# Substitutions in an antibody Fv against a DUF357 domain-containing protein

The target was a DUF357 domain-containing protein.

Target sequence: MLFISMCKAYAEREMNRMKTIFQSLEPVDHEFYRFAENYYKDGLHFFEKEMFPEAFEAFIISWAYLDVCLKLGIINVPDELRHYFTV

Starting Fv, with heavy chain (HC) and light chain (LC) each numbered sequentially: VH: QVQLVQSGAEVKKPGSSVKVSCKASGGIFSSSGFSWVRQAPGQGLEWMGWIWAASGNTNYAQKFQGRVIITADESSNTAYMELNSLKSEDTAVYYCAKLDLEITVGEGIIIELIPSIWGQGTMVTVSS VL: DIVLTQTPLSLPVSLGDQASISCRSSQSPLHSNGNNYPHWYLQKPGQSPKLLIYKTSNRASGVPDRFSGSGSGTDFTLKISRVEAEDLGVYFCSQSRGLGSITFGAGTKLELK

All structures and binding outcomes described here were predicted by computation, and none was measured in the laboratory.

## The heavy-chain loops around target F32 and L72

The first variant was HC S31->R + L101->G + I103->L. In CDR-H1, S31 had touched target H30 and hydrogen-bonded to the backbone of target E31. In CDR-H3, L101 had rested against target F32, Y65 and V68, and I103 against target A64 and Y65. Predicted affinity fell far below that of the starting design. The complex could not be modelled reliably, so there were no new contacts to interpret. Glycine removes an entire hydrophobic side chain, a plausible cost, but the effects of the three substitutions could not be separated.

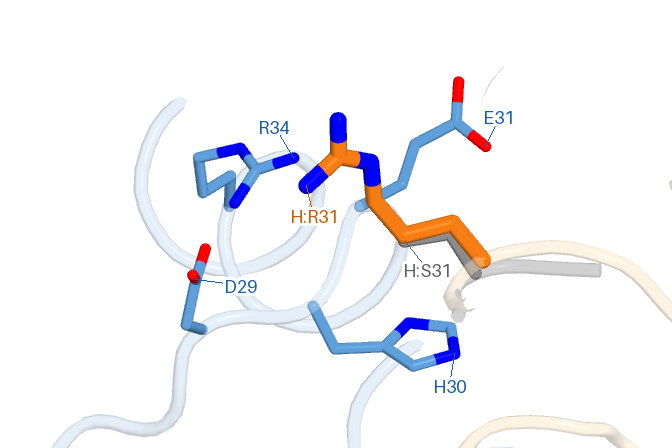
HC S31->R is overlaid on the earlier pose near target D29, H30, E31 and R34, with the old side chain gray, the new one orange and target residues blue. In every panel, a dashed line is a polar contact in that particular model; the discussion ignores those that don't recur across predictions.

HC L101->I changed only the branching of the side chain that met target F32, Y65 and V68. The variant was inferior to the start by the score. Isoleucine reached F32 alone, while HC S31 lost its hydrogen bond and HC W52 lost its contacts with target H30 and I74. Isoleucine branches closer to the backbone than leucine does, so this patch probably depended on shape as well as hydrophobicity.

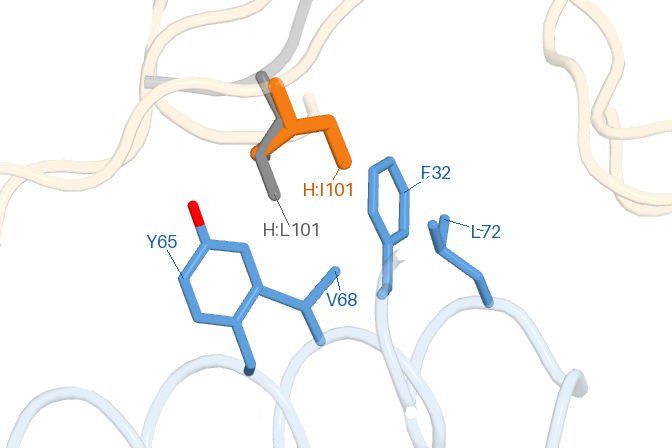
HC L101->I is shown with target F32, Y65, V68 and L72.

In CDR-H2, HC S55->Y replaced a serine that hydrogen-bonded to the backbone of target L72 and touched target G73. Predicted affinity fell steeply, and the position of the Fv became uncertain. A serine can approach the main chain at a helix end closely, and there may have been no room for an aromatic ring.

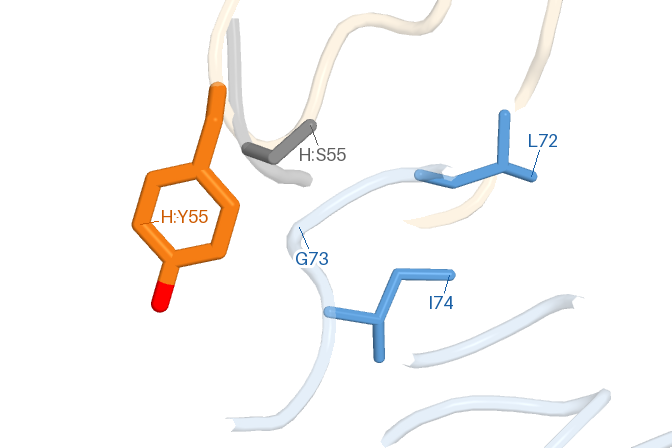
HC S55->Y appears beside target L72, G73 and I74.

HC L101->R put a long, positively charged side chain where leucine had met target F32, Y65 and V68. It was far inferior by the score and gave no dependable model of the complex. A likely reason is that burying a charge among these uncharged residues strips away its water without supplying a partner. The starting design remained the running best.

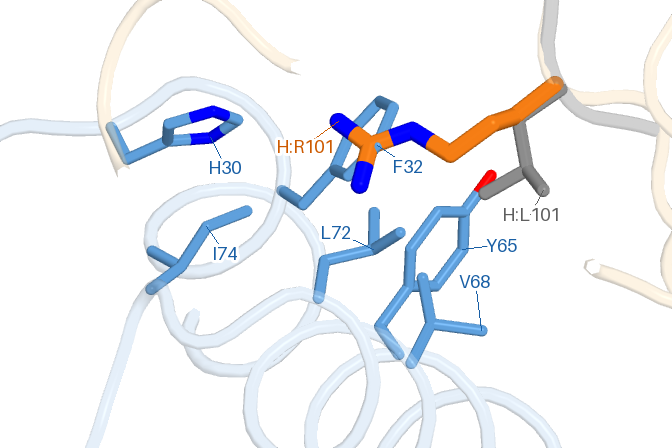
HC L101->R is superimposed on the earlier pose among target H30, F32, Y65, V68, L72 and I74.

## CDR-H3 along the target helix, and the flanking loops

The next variant combined HC N57->K + L99->I + I109->V. N57 had touched target L72 and hydrogen-bonded to its backbone, HC L99 had made no consistent target contact, and I109 had lain against target I60, W63 and A64. Predicted affinity rose, and all three substitutions entered the running best.

HC K57 kept the contact with L72 without the hydrogen bond, I99 still had no regular partner, and V109 only grazed the residues that isoleucine had met. HC S31 also lost touch with target H30, and HC L101 with target Y65. These contact changes did not explain the gain, and no single substitution could be credited.

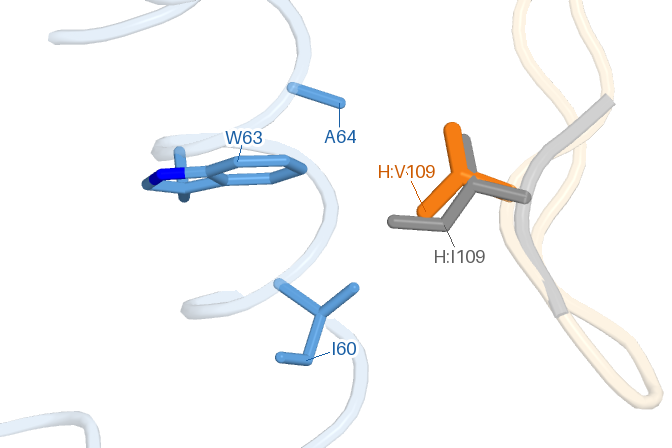
HC I109->V is drawn with target I60, W63 and A64.

On that background came HC S31->R + L101->V + V109->I. S31 had bonded to the backbone of target E31, L101 had touched target F32 and V68, and V109 had skimmed target I60, W63 and A64. The variant was inferior to the running best by the score.

HC R31 formed a salt bridge with target D29 and met target H30, including through a backbone hydrogen bond, but sat near the positive charge of target R34. HC I109 regained its fuller contacts, whereas V101 reached only F32 and HC V105 lost target I60. Charge repulsion or the shorter reach at position 101 may have outweighed the gains. Valine, like isoleucine earlier, branches next to the backbone and missed V68.

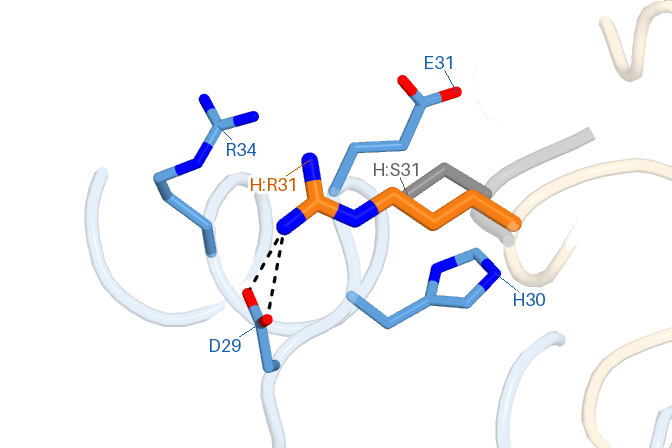
HC S31->R is shown alongside target D29, H30, E31 and R34.

HC S55->L + L101->Y + I103->L altered the serine at target L72 and G73, the leucine at target F32 and V68, and the isoleucine at target A64 and Y65. Predicted affinity fell sharply, and no trustworthy binding arrangement emerged. Crowding from the larger residues at 55 and 101 was one possible cause and loss of the serine hydroxyl another.

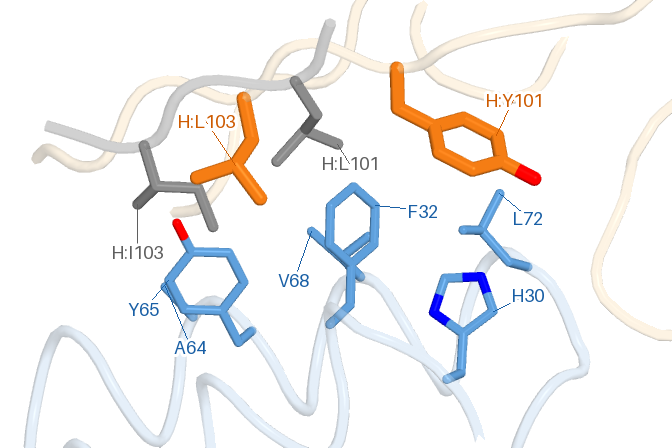
HC L101->Y + I103->L appears with target H30, F32, A64, Y65, V68 and L72.

## The charged edge at target R34 and the helix around target V68

HC S31->D placed an acidic side chain where serine had hydrogen-bonded to the backbone of target E31. This variant was superior by the score and became the running best. Aspartate kept the hydrogen bond, made further contact with E31 and formed a salt bridge with target R34. HC S30 also gained a backbone hydrogen bond to target H30, and HC V105 reached target E57. Pairing with R34 probably more than paid for lying near the negative charge of E31. Arginine at this position had instead presented R34 with a like charge.

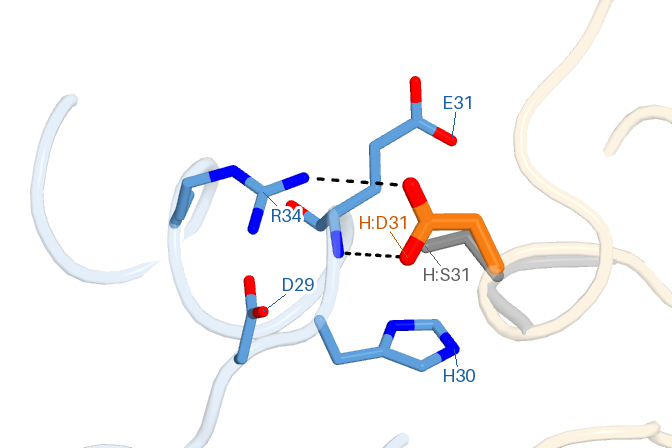
HC S31->D is drawn near target D29, H30, E31 and R34.

Both chains changed in HC S55->P + HC K57->A + LC L99->R. S55 had bonded to the backbone of target L72 and touched G73, K57 had leaned on L72, and LC L99, in CDR-L3, had covered target V68, K71 and L72. Predicted affinity fell a long way.

HC P55 and A57 both still touched L72, but proline could not donate the hydrogen bond. LC R99 made no lasting target contact, HC I111 lost target V68, and HC S30 lost its bond to target H30. The missing hydrogen bonds and the thinner hydrophobic cover over V68 could each have contributed.

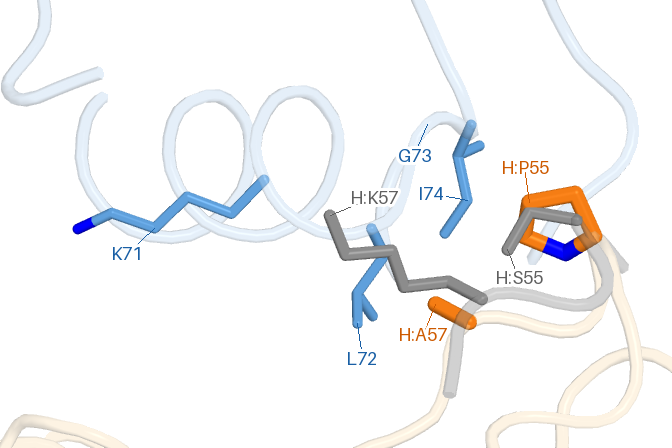
HC S55->P + K57->A is shown with target K71, L72, G73 and I74.

HC L101->N exchanged the leucine against target F32 and V68 for a polar residue of similar size. It was far inferior by the score, and the Fv could not be placed with any certainty. An amide needs hydrogen-bond partners, which phenylalanine and valine side chains do not offer, so roughly matching the size of leucine was apparently insufficient.

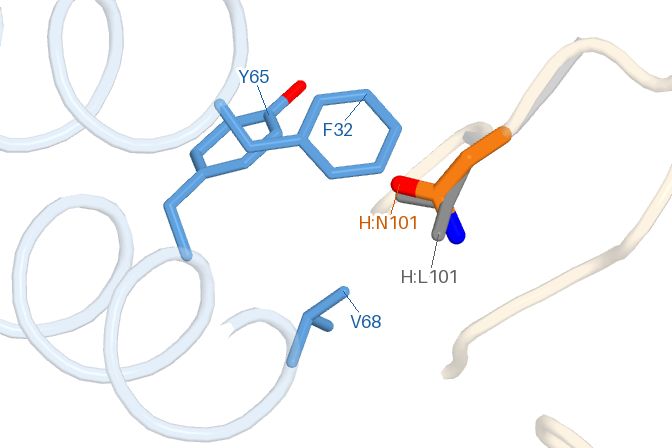
HC L101->N appears beside target F32, Y65 and V68.

Farther along the loop, HC I103->R replaced the isoleucine lying on target A64 and Y65. Predicted affinity fell heavily, and the modelled complex was too uncertain to yield contacts. As at position 101, a long, charged side chain probably suited a largely nonpolar surface poorly.

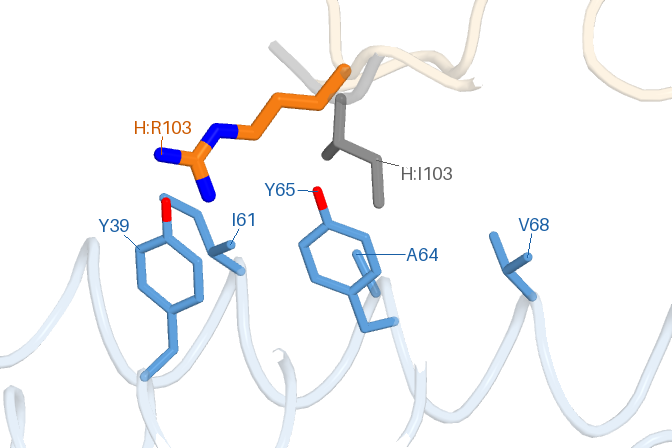
HC I103->R is overlaid on the earlier pose with target Y39, I61, A64, Y65 and V68.

## CDR-H1 and the target loop at H30

HC S30->Q + D31->L + S55->T changed three hydrogen-bonding residues. S30 had made a backbone bond with target H30, D31 had engaged target E31 and R34, and S55 had met target L72 and G73. The variant was far inferior to the running best by the score.

HC Q30 had no consistent partner, and L31 touched H30 and E31 without a hydrogen bond or salt bridge. HC T55 preserved the serine's interactions and added target I74. The lost polar contacts of CDR-H1 therefore seemed the likelier cause, although threonine was not tested alone.

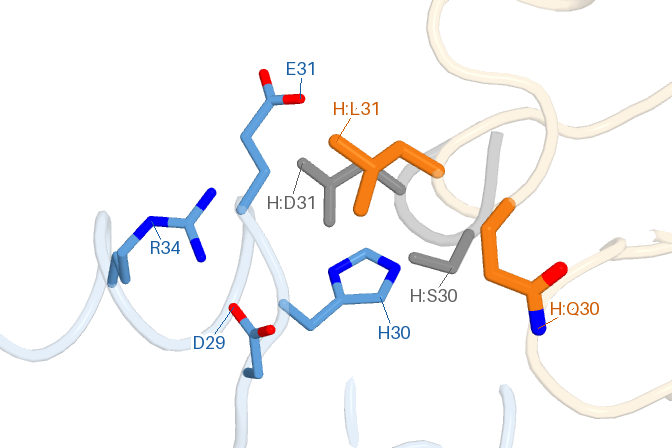
HC S30->Q + D31->L is drawn with target D29, H30, E31 and R34.

HC D31->G removed just the side chain that had lain against target E31 and paired with target R34. Predicted affinity fell steeply. Glycine only brushed target H30 and E31, and the neighbouring HC S30 lost its backbone hydrogen bond. This supported the idea that aspartate anchored this edge of the interface, though glycine's flexibility may also have loosened the loop.

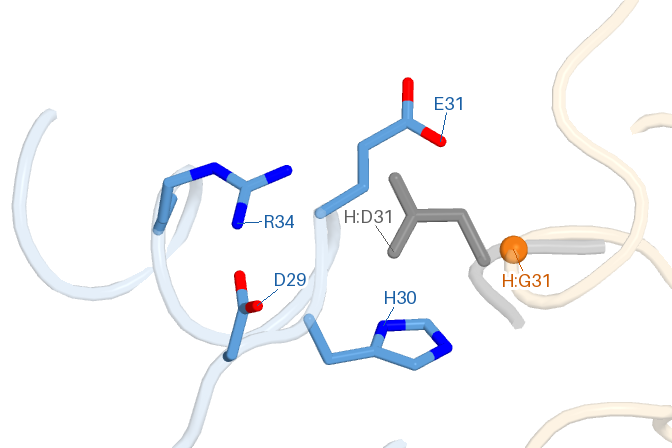
HC D31->G is shown near target D29, H30, E31 and R34.

## Both chains around target V68

LC L99->P put proline in place of the leucine that spanned target V68, K71 and L72. The variant was inferior by the score. Proline kept K71 and L72 but did not reach V68. Heavy-chain contacts shifted too: W52 gained target I74 and a hydrogen bond to target H30, and K57 gained K71, while S30 lost its bond to H30 and V105 lost target E57. The additions apparently did not make up for the losses, or perhaps for the constraint that proline puts on a loop.

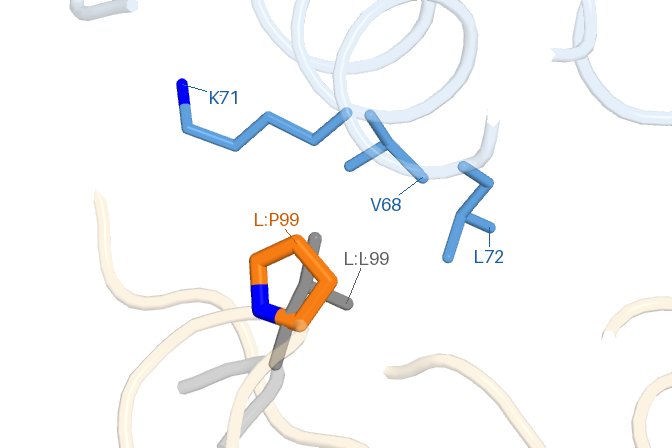
LC L99->P appears with target V68, K71 and L72.

HC D31->P + K57->Q + L101->F replaced the aspartate at target E31 and R34, the lysine on target L72, and the leucine on target F32 and V68. Predicted affinity fell far below that of the running best, and no reliable binding geometry was found. Proline cannot form the salt bridge and phenylalanine may have been too bulky, but the share of each substitution was unknown.

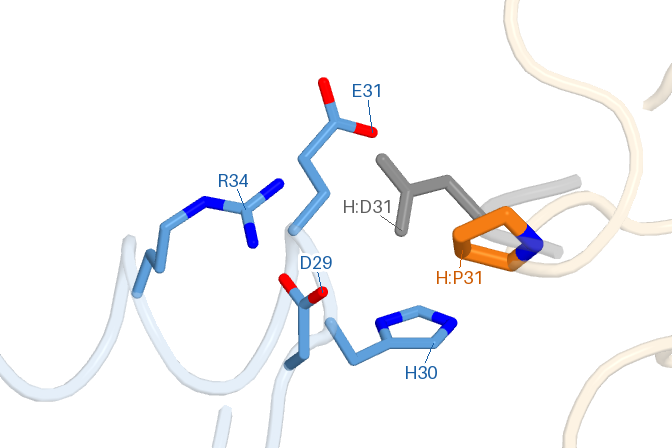
HC D31->P is superimposed on the earlier pose beside target D29, H30, E31 and R34.

HC I111->Y introduced an aromatic ring and a hydroxyl at a CDR-H3 position that had touched only target V68. Predicted affinity rose, and the variant became the running best. Tyrosine kept V68, extended over target A64 and D67, and hydrogen-bonded to D67. HC K57 gained target K71 and HC L101 regained target Y65, while HC W50 lost target L72 and HC V105 lost target E57 and I61. Tyrosine probably suited this spot because its ring could cover nonpolar surface while its hydroxyl met the adjacent acid.

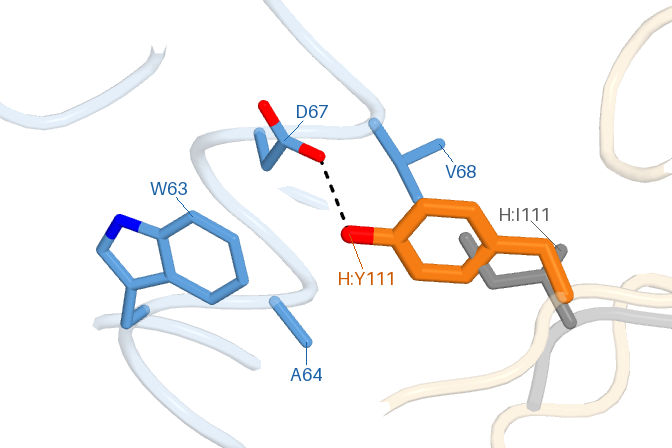
HC I111->Y is drawn with target W63, A64, D67 and V68.

## The interface as a whole

The best design overall carried HC S31->D + N57->K + L99->I + I109->V + I111->Y, with the light chain unchanged. It was far superior to the start by the score, and its interface was predicted with confidence.

Final design: VH: QVQLVQSGAEVKKPGSSVKVSCKASGGIFSDSGFSWVRQAPGQGLEWMGWIWAASGKTNYAQKFQGRVIITADESSNTAYMELNSLKSEDTAVYYCAKIDLEITVGEGVIYELIPSIWGQGTMVTVSS VL: DIVLTQTPLSLPVSLGDQASISCRSSQSPLHSNGNNYPHWYLQKPGQSPKLLIYKTSNRASGVPDRFSGSGSGTDFTLKISRVEAEDLGVYFCSQSRGLGSITFGAGTKLELK

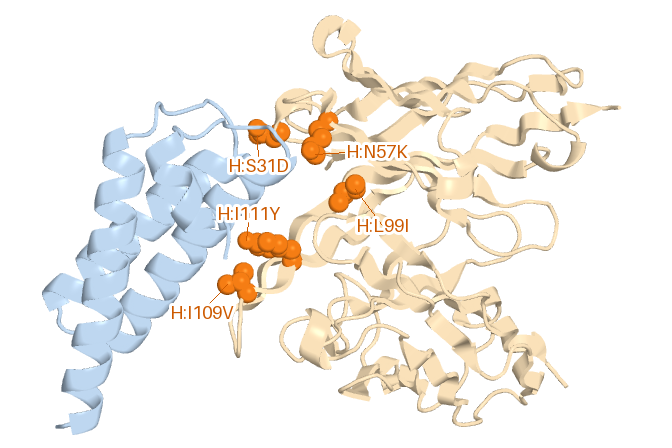
The whole final complex is shown with the target pale blue, the binder pale orange and the side chains that differ from the start as orange spheres.

The predictions favored a binder that covered the target's nonpolar patch with closely fitting hydrophobic side chains. Leucine at HC 101, against target F32, Y65 and V68, was the clearest case, since even isoleucine lowered predicted affinity. They also favored keeping isoleucine at HC 103 over target A64 and Y65, and leucine at LC 99 over target V68 and K71. HC W52 and V105 touched the target as well but were never varied, and HC K57, I99 and V109 were supported only as a group.

Around that patch, the predictions favored polar groups with specific partners: aspartate at HC 31 for target R34, a small serine at HC 55 for the backbone of target L72, and tyrosine at HC 111 for target D67. They argued against arginine in the hydrophobic centre, a polar or differently branched residue at HC 101, a bulky ring at HC 55, proline at LC 99, and giving up the acid at HC 31.